# Reading the interface of a minibinder against a Thiothrix DUF3106 protein

The target is a DUF3106 domain-containing protein from Thiothrix, possibly a single domain of it. Its binding site is a mostly helical surface where lysines and arginines lie among aromatic and aliphatic side chains.

Target sequence: MSGQAMAETVKWEALSANEQAVLKPFAAQWSAFPESKQQSLRRWAAKSPEERARIKQRYADWKQLPAPRQAQISHQLKRYKEMPPAKRAKIKAWHRWVKTLPSAEQKKLREVWSTLGEAERKAYMQTLRQRYGG

Starting minibinder, 88 residues: MDYFQYLMLHFAKNMPKIYRKASAFLEYMAYKHPDSISDEELKEFLEILRKMAEAQEKAAKGDSDGVDEFIYYYFKFLDKVRKFDRRQ

In silico complex, binder last:
């Protein structure tokens, strides 16, 4: 065990200049990290500065749970997951039919749905079913 | 029923965003907390992400089982994150 792990670690001095610059906060600890941690950090250092910045931003967005939109989406996915299978099947069948509509109709449906009252939604769906067979 | 129809209309738009955020969480967590995650835990997180990506591809091809699978692995990922956060 110990012999294989020691043979795969890399000394701080063997890291490239870029790796040393990016990983400077870990310099004092580096020799104590096992090979797997060293490799994970080297993969991070190998990313471009732009990619690292994007990842940091996405992590910051994630940590703001519940972000209003993220929390809303997660809540809705949980409700879908928990509904009875027969009800999920009806929704999936309806969605399959929606995907057969012209792309312009699909975009319009997504954009206007929240602006329609219940009666308007019913009438809209009835019109689409008559026109496209649903 | 109208509510869940709305949910399905928007779900495909949001799957790639959900996946990218989960992936970024794992990558930055491994950088920021190198002592906090074992190799075994990292492999488990990566396997869940792989399953989410496969499910997303199924759903993109019109296989509605991909939607169910993506949701399953998404909540599995959230559960592992919650357990990790409690330990920190």
């Amino acid at each position: 065990m110990s012999g294989q792990a020691m043979a795969e670690t890399v000394k701080w001095e063997a890291l490239s200049a870029n790796e040393q610059a990016v990983l400077k906060p870990f310099a004092a600890q580096w020799s104590a990290f096992p090979e797997s941690k060293q490799q994970s950090l080297r993969r991070w250092a190998a990313k471009s500065p732009e990619e690292r910045a994007r990842i940091k931003q996405r992590y910051a967005d994630w940590k703001q749970l519940p972000a209003p939109r993220q929390a809303q989406i997660s809540h809705q996915l949980k409700r879908y997951k928990e509904m009875p299978p027969a009800k999920r099947a009806k929704i999936k069948a309806w969605h399959r039919w929606v995907k057969t509509l012209p792309s312009a109709e699909q975009k319009k449906l997504r954009e206007v749905w929240s602006t329609l009252g219940e009666a308007e939604r019913k009438a809209y769906m009835q019109t689409l079913r008559q026109r496209y067979g649903g | 029923m109208d509510y869940f129809q709305y949910l399905m209309l928007h779900f495909a738009k949001n799957m790639p965003k959900i996946y990218r955020k989960a992936s970024a969480f794992l990558e930055y967590m491994a950088y920021k907390h190198p002592d906090s995650i074992s190799d075994e835990e990292l492999k488990e997180f990566l396997e869940i992400l792989r399953k989410m990506a496969e499910a997303q591809e199924k759903a993109a091809k019109g296989d509605s089982d991909g939607v169910d699978e993506f949701i399953y692995y998404y909540f599995k990922f959230l559960d592992k994150v919650r357990k990790f956060d409690r330990r920190q």

All structures and binding effects described here are computed predictions, not measurements. Each step alters the reference, the best design so far, and is compared with it. Replacements are always in the binder.

## Charged patches and the flanking helices

Step 1 applies Glu27→Asp in helix 1 and Ser64→Asp in helix 3 to the starting design, which cannot be placed reliably on the target. The predicted effect is strongly positive, and this variant becomes the reference. Asp27 hydrogen-bonds to target Ser40 and forms salt bridges with Arg43 and Lys47, while Asp64 rests against target Lys92. Both carboxylates plausibly suit their basic surroundings, but this step cannot divide the credit.

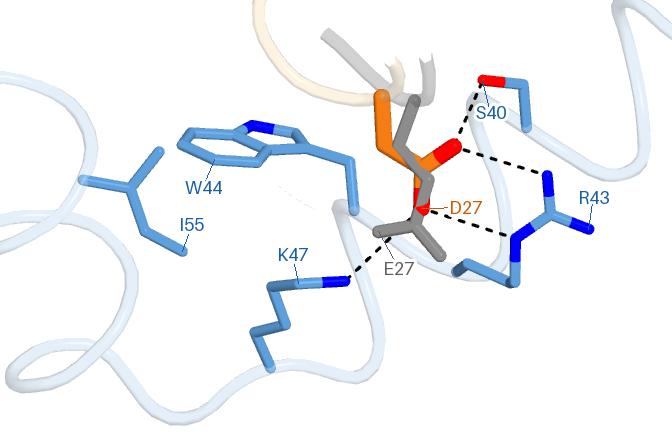
Glu27→Asp, with the old side chain gray, the new one orange, and target residues including Ser40, Arg43 and Lys47 blue. Each close-up shows one of several predicted models, with close polar atoms joined by dashes; the discussion ignores those that don't recur across predictions.

Step 2 combines Lys43→His in helix 2 with Phe84→Tyr in helix 3. The lysine only grazes target Ser36, and the phenylalanine has no lasting partner. The pair is predicted to be neutral, so the reference stays. His43 has no stable contact and Tyr84 just brushes target Tyr59, suggesting that both positions are peripheral.

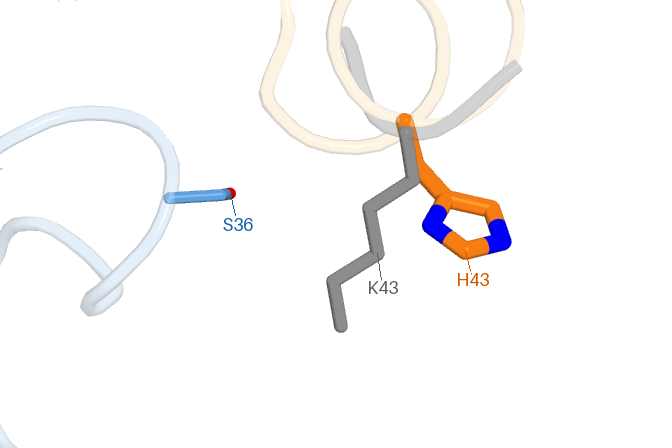
Lys43→His near target Ser36.

Step 3 makes Asp27→Glu and Asp64→Gln, changing the aspartates that meet target Ser40, Arg43 and Lys47 on one side and Lys92 on the other. The modelled interface deteriorates sharply, and the variant is dropped. No reliable binding geometry remains to inspect. Glutamate keeps the charge but is one carbon longer, whereas glutamine removes the charge, so either reach or electrostatics could be responsible.

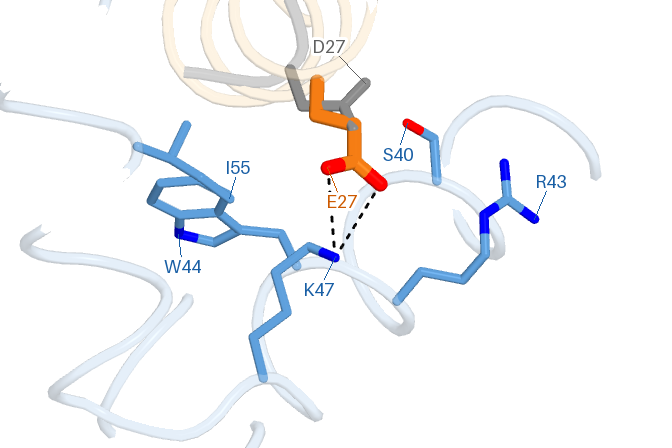
Asp27→Glu beside target Ser40, Arg43, Trp44 and Lys47.

Step 4 removes two helix 3 side chains through Asp64→Gly and Phe75→Gly. The aspartate lies against target Lys92, and the ring skims Ile73 and Leu77. The predicted effect is negligible, leaving the reference in place. Gly64 loses its contact, Gly75 grazes target Ile73 and Ser74, and binder Phe11 and Tyr74 now meet that isoleucine. Since Asp64 appears dispensable, position 27 probably drives the large shifts in steps 1 and 3.

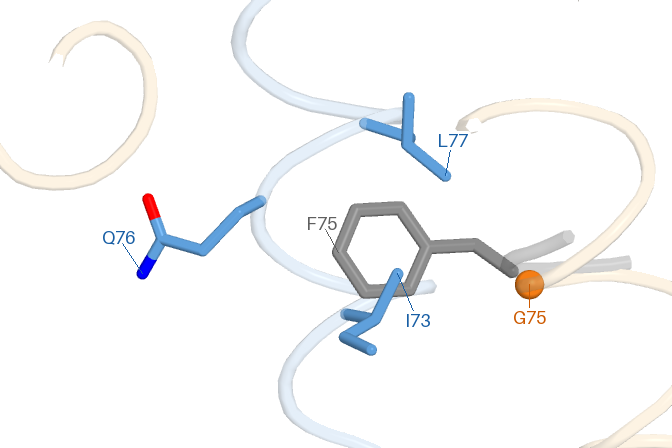
Phe75→Gly opposite target Ile73, Gln76 and Leu77.

## The long face of helix 1

Step 5 pairs Phe25→Leu with His33→Ala. Phe25 sits against target Arg58, Tyr59 and Trp62, while the loop histidine has no persistent contact. The modelled interaction is about as strong as before, and neither replacement is kept. Leu25 retains only Tyr59, which binder Lys32 now also reaches. A smaller hydrophobic side chain seems adequate here.

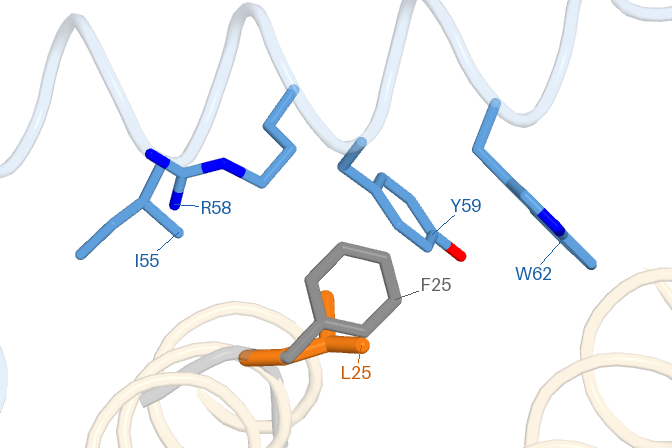
Phe25→Leu facing target Arg58, Tyr59 and Trp62.

Near the start of the helix, step 6 introduces Phe4→Tyr and Gln5→Glu at positions touching target Tyr80 and Trp94, respectively. The combination is predicted to be neutral and is set aside. Tyr4 adds target Met83, Lys87 and Ile91, and Glu5 stays on Trp94. Broader contact alone evidently need not raise predicted affinity.

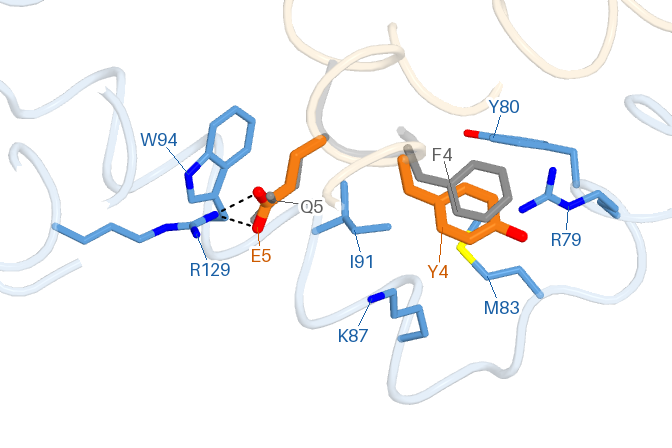
Phe4→Tyr and Gln5→Glu with target Tyr80, Met83, Lys87, Ile91 and Trp94.

Step 7 tests Gln5→Leu, against target Trp94, with Ala24→Asp, against target Ile55. The modelled interface holds level, and the reference is unchanged. Both contacts persist, and Asp24 adds a salt bridge to target Lys47. The cost of stripping water from the carboxylate may cancel that attraction.

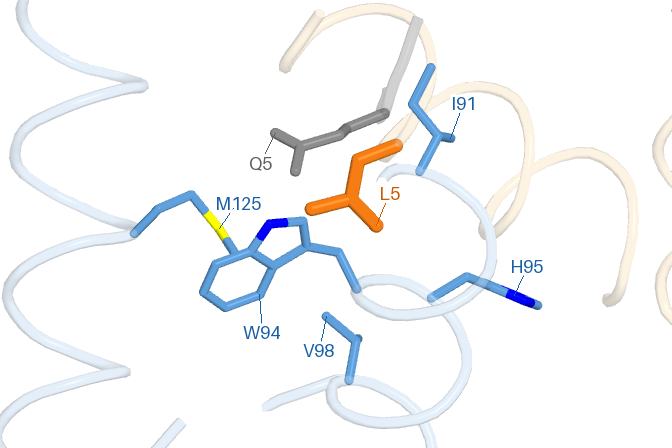
Gln5→Leu near target Ile91, Trp94 and His95.

Step 8 brings Ala30→Val in helix 1 and Asp39→Glu in helix 2. The alanine scarcely reaches target Ser40 and Leu41, and the aspartate touches target Pro34 and pairs with Lys37. The modelled interface improves, and both replacements enter the reference. Val30 nestles against target Lys37, Ser40 and Leu41, whereas Glu39 keeps Pro34 but loses the salt bridge. Fuller packing by valine is a likely explanation, although neither replacement is tested alone.

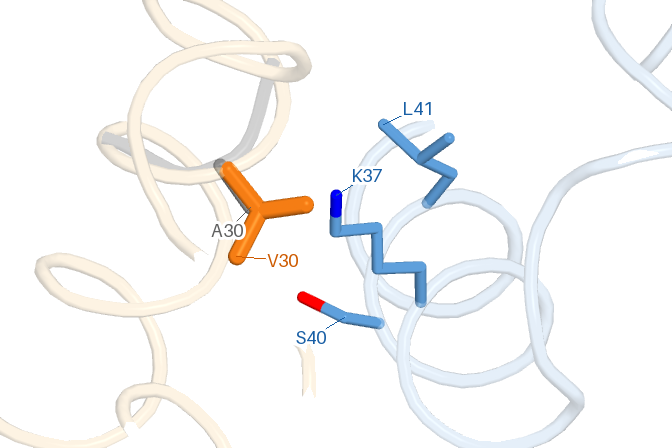
Ala30→Val beside target Lys37, Ser40 and Leu41.

In step 9, Tyr3→Arg accompanies Ala24→Asp. The tyrosine contacts target Gln76 and Trp113, and the alanine now contacts Lys47 and Ile55. The predicted effect is neutral, and the reference stands. Asp24 forms salt bridges with target Lys47 and Arg58, but Arg3 gives up the tyrosine's packing and approaches the like charge of target Arg79. Gains and losses may offset each other.

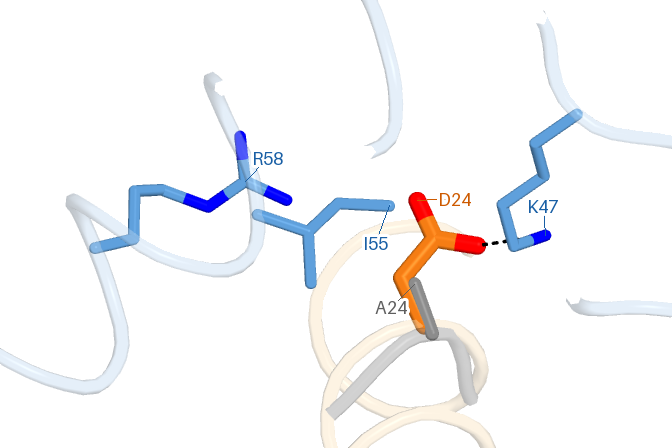
Ala24→Asp among target Lys47, Ile55 and Arg58.

Step 10 joins Gln5→Leu to Leu7→Trp, where the existing residues lean on target Trp94 and Tyr80, respectively. The pair is predicted to be deleterious and is discarded. Leu5 adds target His95, while Trp7 leaves Tyr80 for Arg69 and Ile73. Nearby, binder Phe4 loses target Arg79 and Met83. Because Leu5 is tolerated in step 7, the bulky indole is the likelier cause, perhaps by shifting this end of the helix.

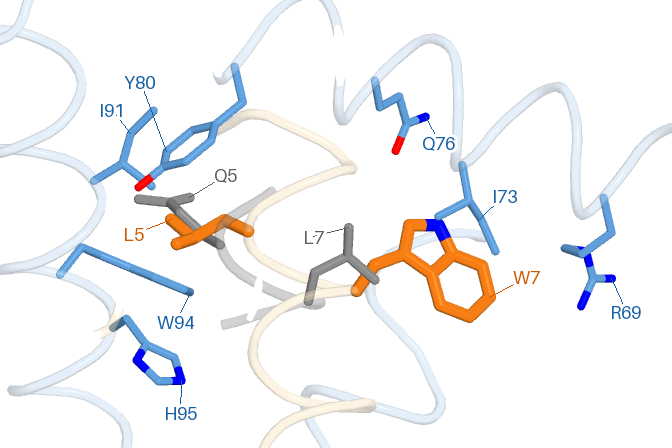
Gln5→Leu and Leu7→Trp with target Arg69, Ile73, Tyr80, Trp94 and His95.

## Around target Tyr59 and Trp62

Step 11 makes His33→Phe in the loop and Val81→Met in helix 3. In this reference the histidine hydrogen-bonds to target Tyr59, and the valine touches Trp62. Predicted binding hardly changes, so neither is carried forward. Phe33 lies against Tyr59 and Met81 stays on Trp62, suggesting that nonpolar contact can stand in for the hydrogen bond.

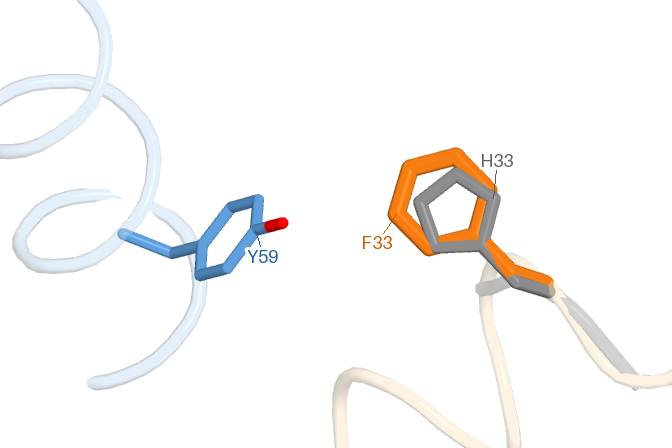
His33→Phe next to target Tyr59.

Step 12 alters helix 3 with Phe75→Tyr and Leu78→Gln, at positions resting on target Leu77 and Ile73, respectively. These replacements are predicted to be neutral and are not retained. Tyr75 takes over Ile73, while Gln78 meets target Trp62 and hydrogen-bonds to its backbone. The helix seems able to trade partners at little cost.

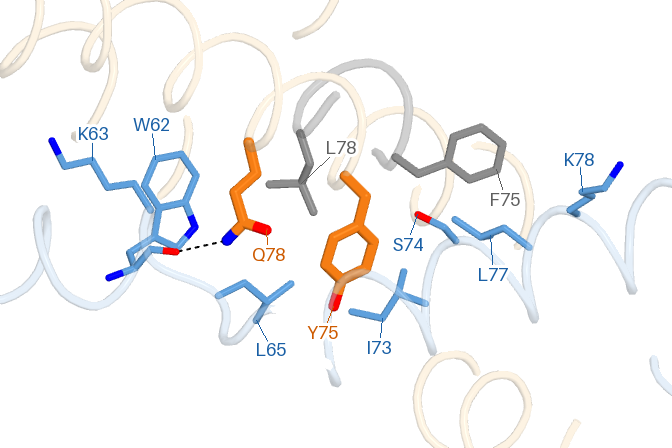
Phe75→Tyr and Leu78→Gln opposite target Trp62, Ile73 and Leu77.

Step 13 couples Tyr28→His in helix 1 with Asp85→Leu in helix 3. The tyrosine sits among target Trp44, Ile55, Lys56 and Tyr59, and the aspartate hydrogen-bonds to Tyr59 and Trp62. The modelled interaction gets stronger, making this the new reference. His28 keeps the same neighbours, while Leu85 exchanges hydrogen bonding for packing against the aromatic rings. Leucine may suit those rings because it covers them without burying a charge, though this step alone cannot separate the replacements.

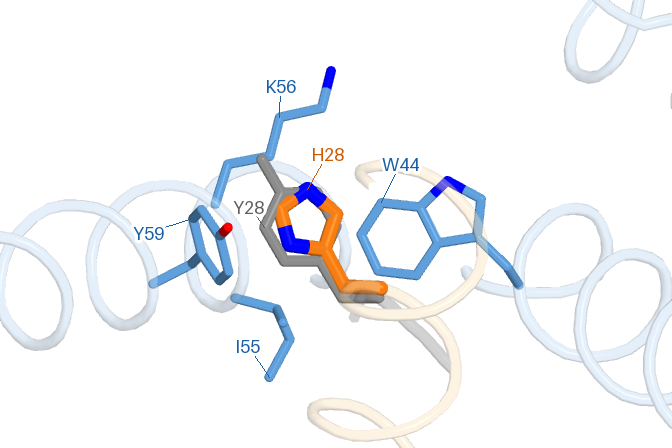
Tyr28→His among target Trp44, Ile55, Lys56 and Tyr59.

Step 14 tries Phe25→Trp, facing target Arg58, Tyr59 and Trp62, with Ile71→Met, where helix 3 meets target Tyr80. The predicted effect is negative, and the reference stays. Trp25 loses Arg58, Met71 has no stable partner, and binder Leu7 also slips off Tyr80. Leu25 loses Arg58 without penalty in step 5, so tryptophan's bulk or the uncovering of Tyr80 is a more plausible cause.

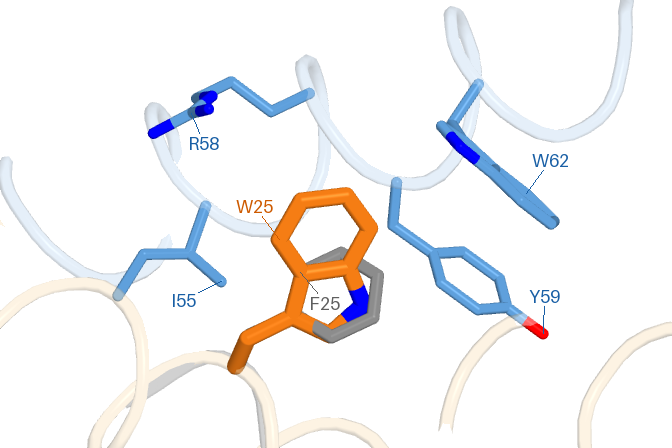
Phe25→Trp facing target Arg58, Tyr59 and Trp62.

## The patch at target Trp94 and Trp113

Step 15 combines Gln5→Glu, at a position touching target Trp94 and Trp113, with His28→Tyr, amid target Trp44, Ile55, Lys56 and Tyr59. The modelled interaction is essentially unchanged, so the reference is kept. Glu5 retains only Trp94, and Tyr28 has the same partners as histidine. Restoring tyrosine at no apparent cost points to Leu85 as the main contributor in step 13.

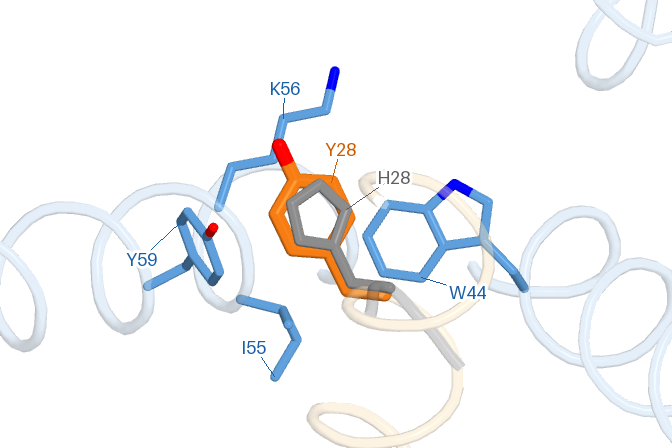
His28→Tyr among target Trp44, Ile55, Lys56 and Tyr59.

Step 16 makes Leu9→Ala in helix 1 and Asp65→Asn in helix 3. The leucine lies against target Trp94, Leu109 and Trp113, and the aspartate forms a salt bridge with target Lys92. The modelled interface deteriorates, and the variant is set aside. Ala9 only skims target Trp94, His95 and Arg110, while Asn65 holds Lys92 through a hydrogen bond instead. Lost hydrophobic packing, lost charge pairing or both could account for the decline.

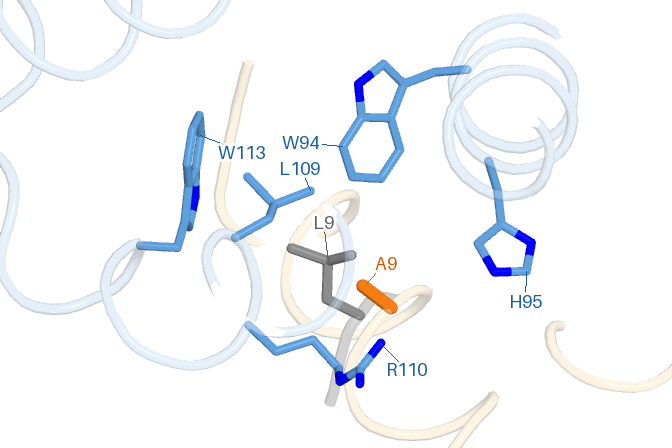
Leu9→Ala near target Trp94, Leu109 and Trp113.

## The interface as a whole

The best design overall is the reference from step 13, predicted to bind far better than the start. It carries Glu27→Asp, Tyr28→His, Ala30→Val, Asp39→Glu, Ser64→Asp and Asp85→Leu.

Final sequence: MDYFQYLMLHFAKNMPKIYRKASAFLDHMVYKHPDSISEEELKEFLEILRKMAEAQEKAAKGDDDGVDEFIYYYFKFLDKVRKFLRRQ

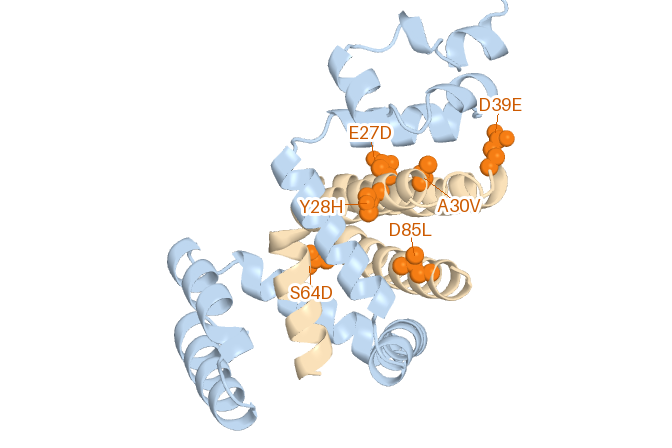
The final complex, with the target pale blue, the binder pale orange, and side chains that differ from the start as orange spheres.

The predictions favor a binder that meets this target's basic patches with well-placed carboxylates and covers its aromatic residues with medium-sized hydrophobic groups. The clearest preference is for aspartate at binder position 27, beside target Ser40 and Arg43, followed by leucine at 85, against target Tyr59 and Trp62. Binder Val30 and Glu39 are favored as a pair, and position 28 accepts histidine or tyrosine.

With less certainty, the predictions favor keeping binder Leu7 and Ile71 on target Tyr80, Leu9 on target Trp94 and Trp113, and Asp65 by target Lys92. They disfavor glutamate at 27 and tryptophan at 7, as well as the binder pairs Trp25 with Met71 and Ala9 with Asn65. Binder positions 5, 24, 33 and 75 tolerate the alternatives tried, with no predicted gain.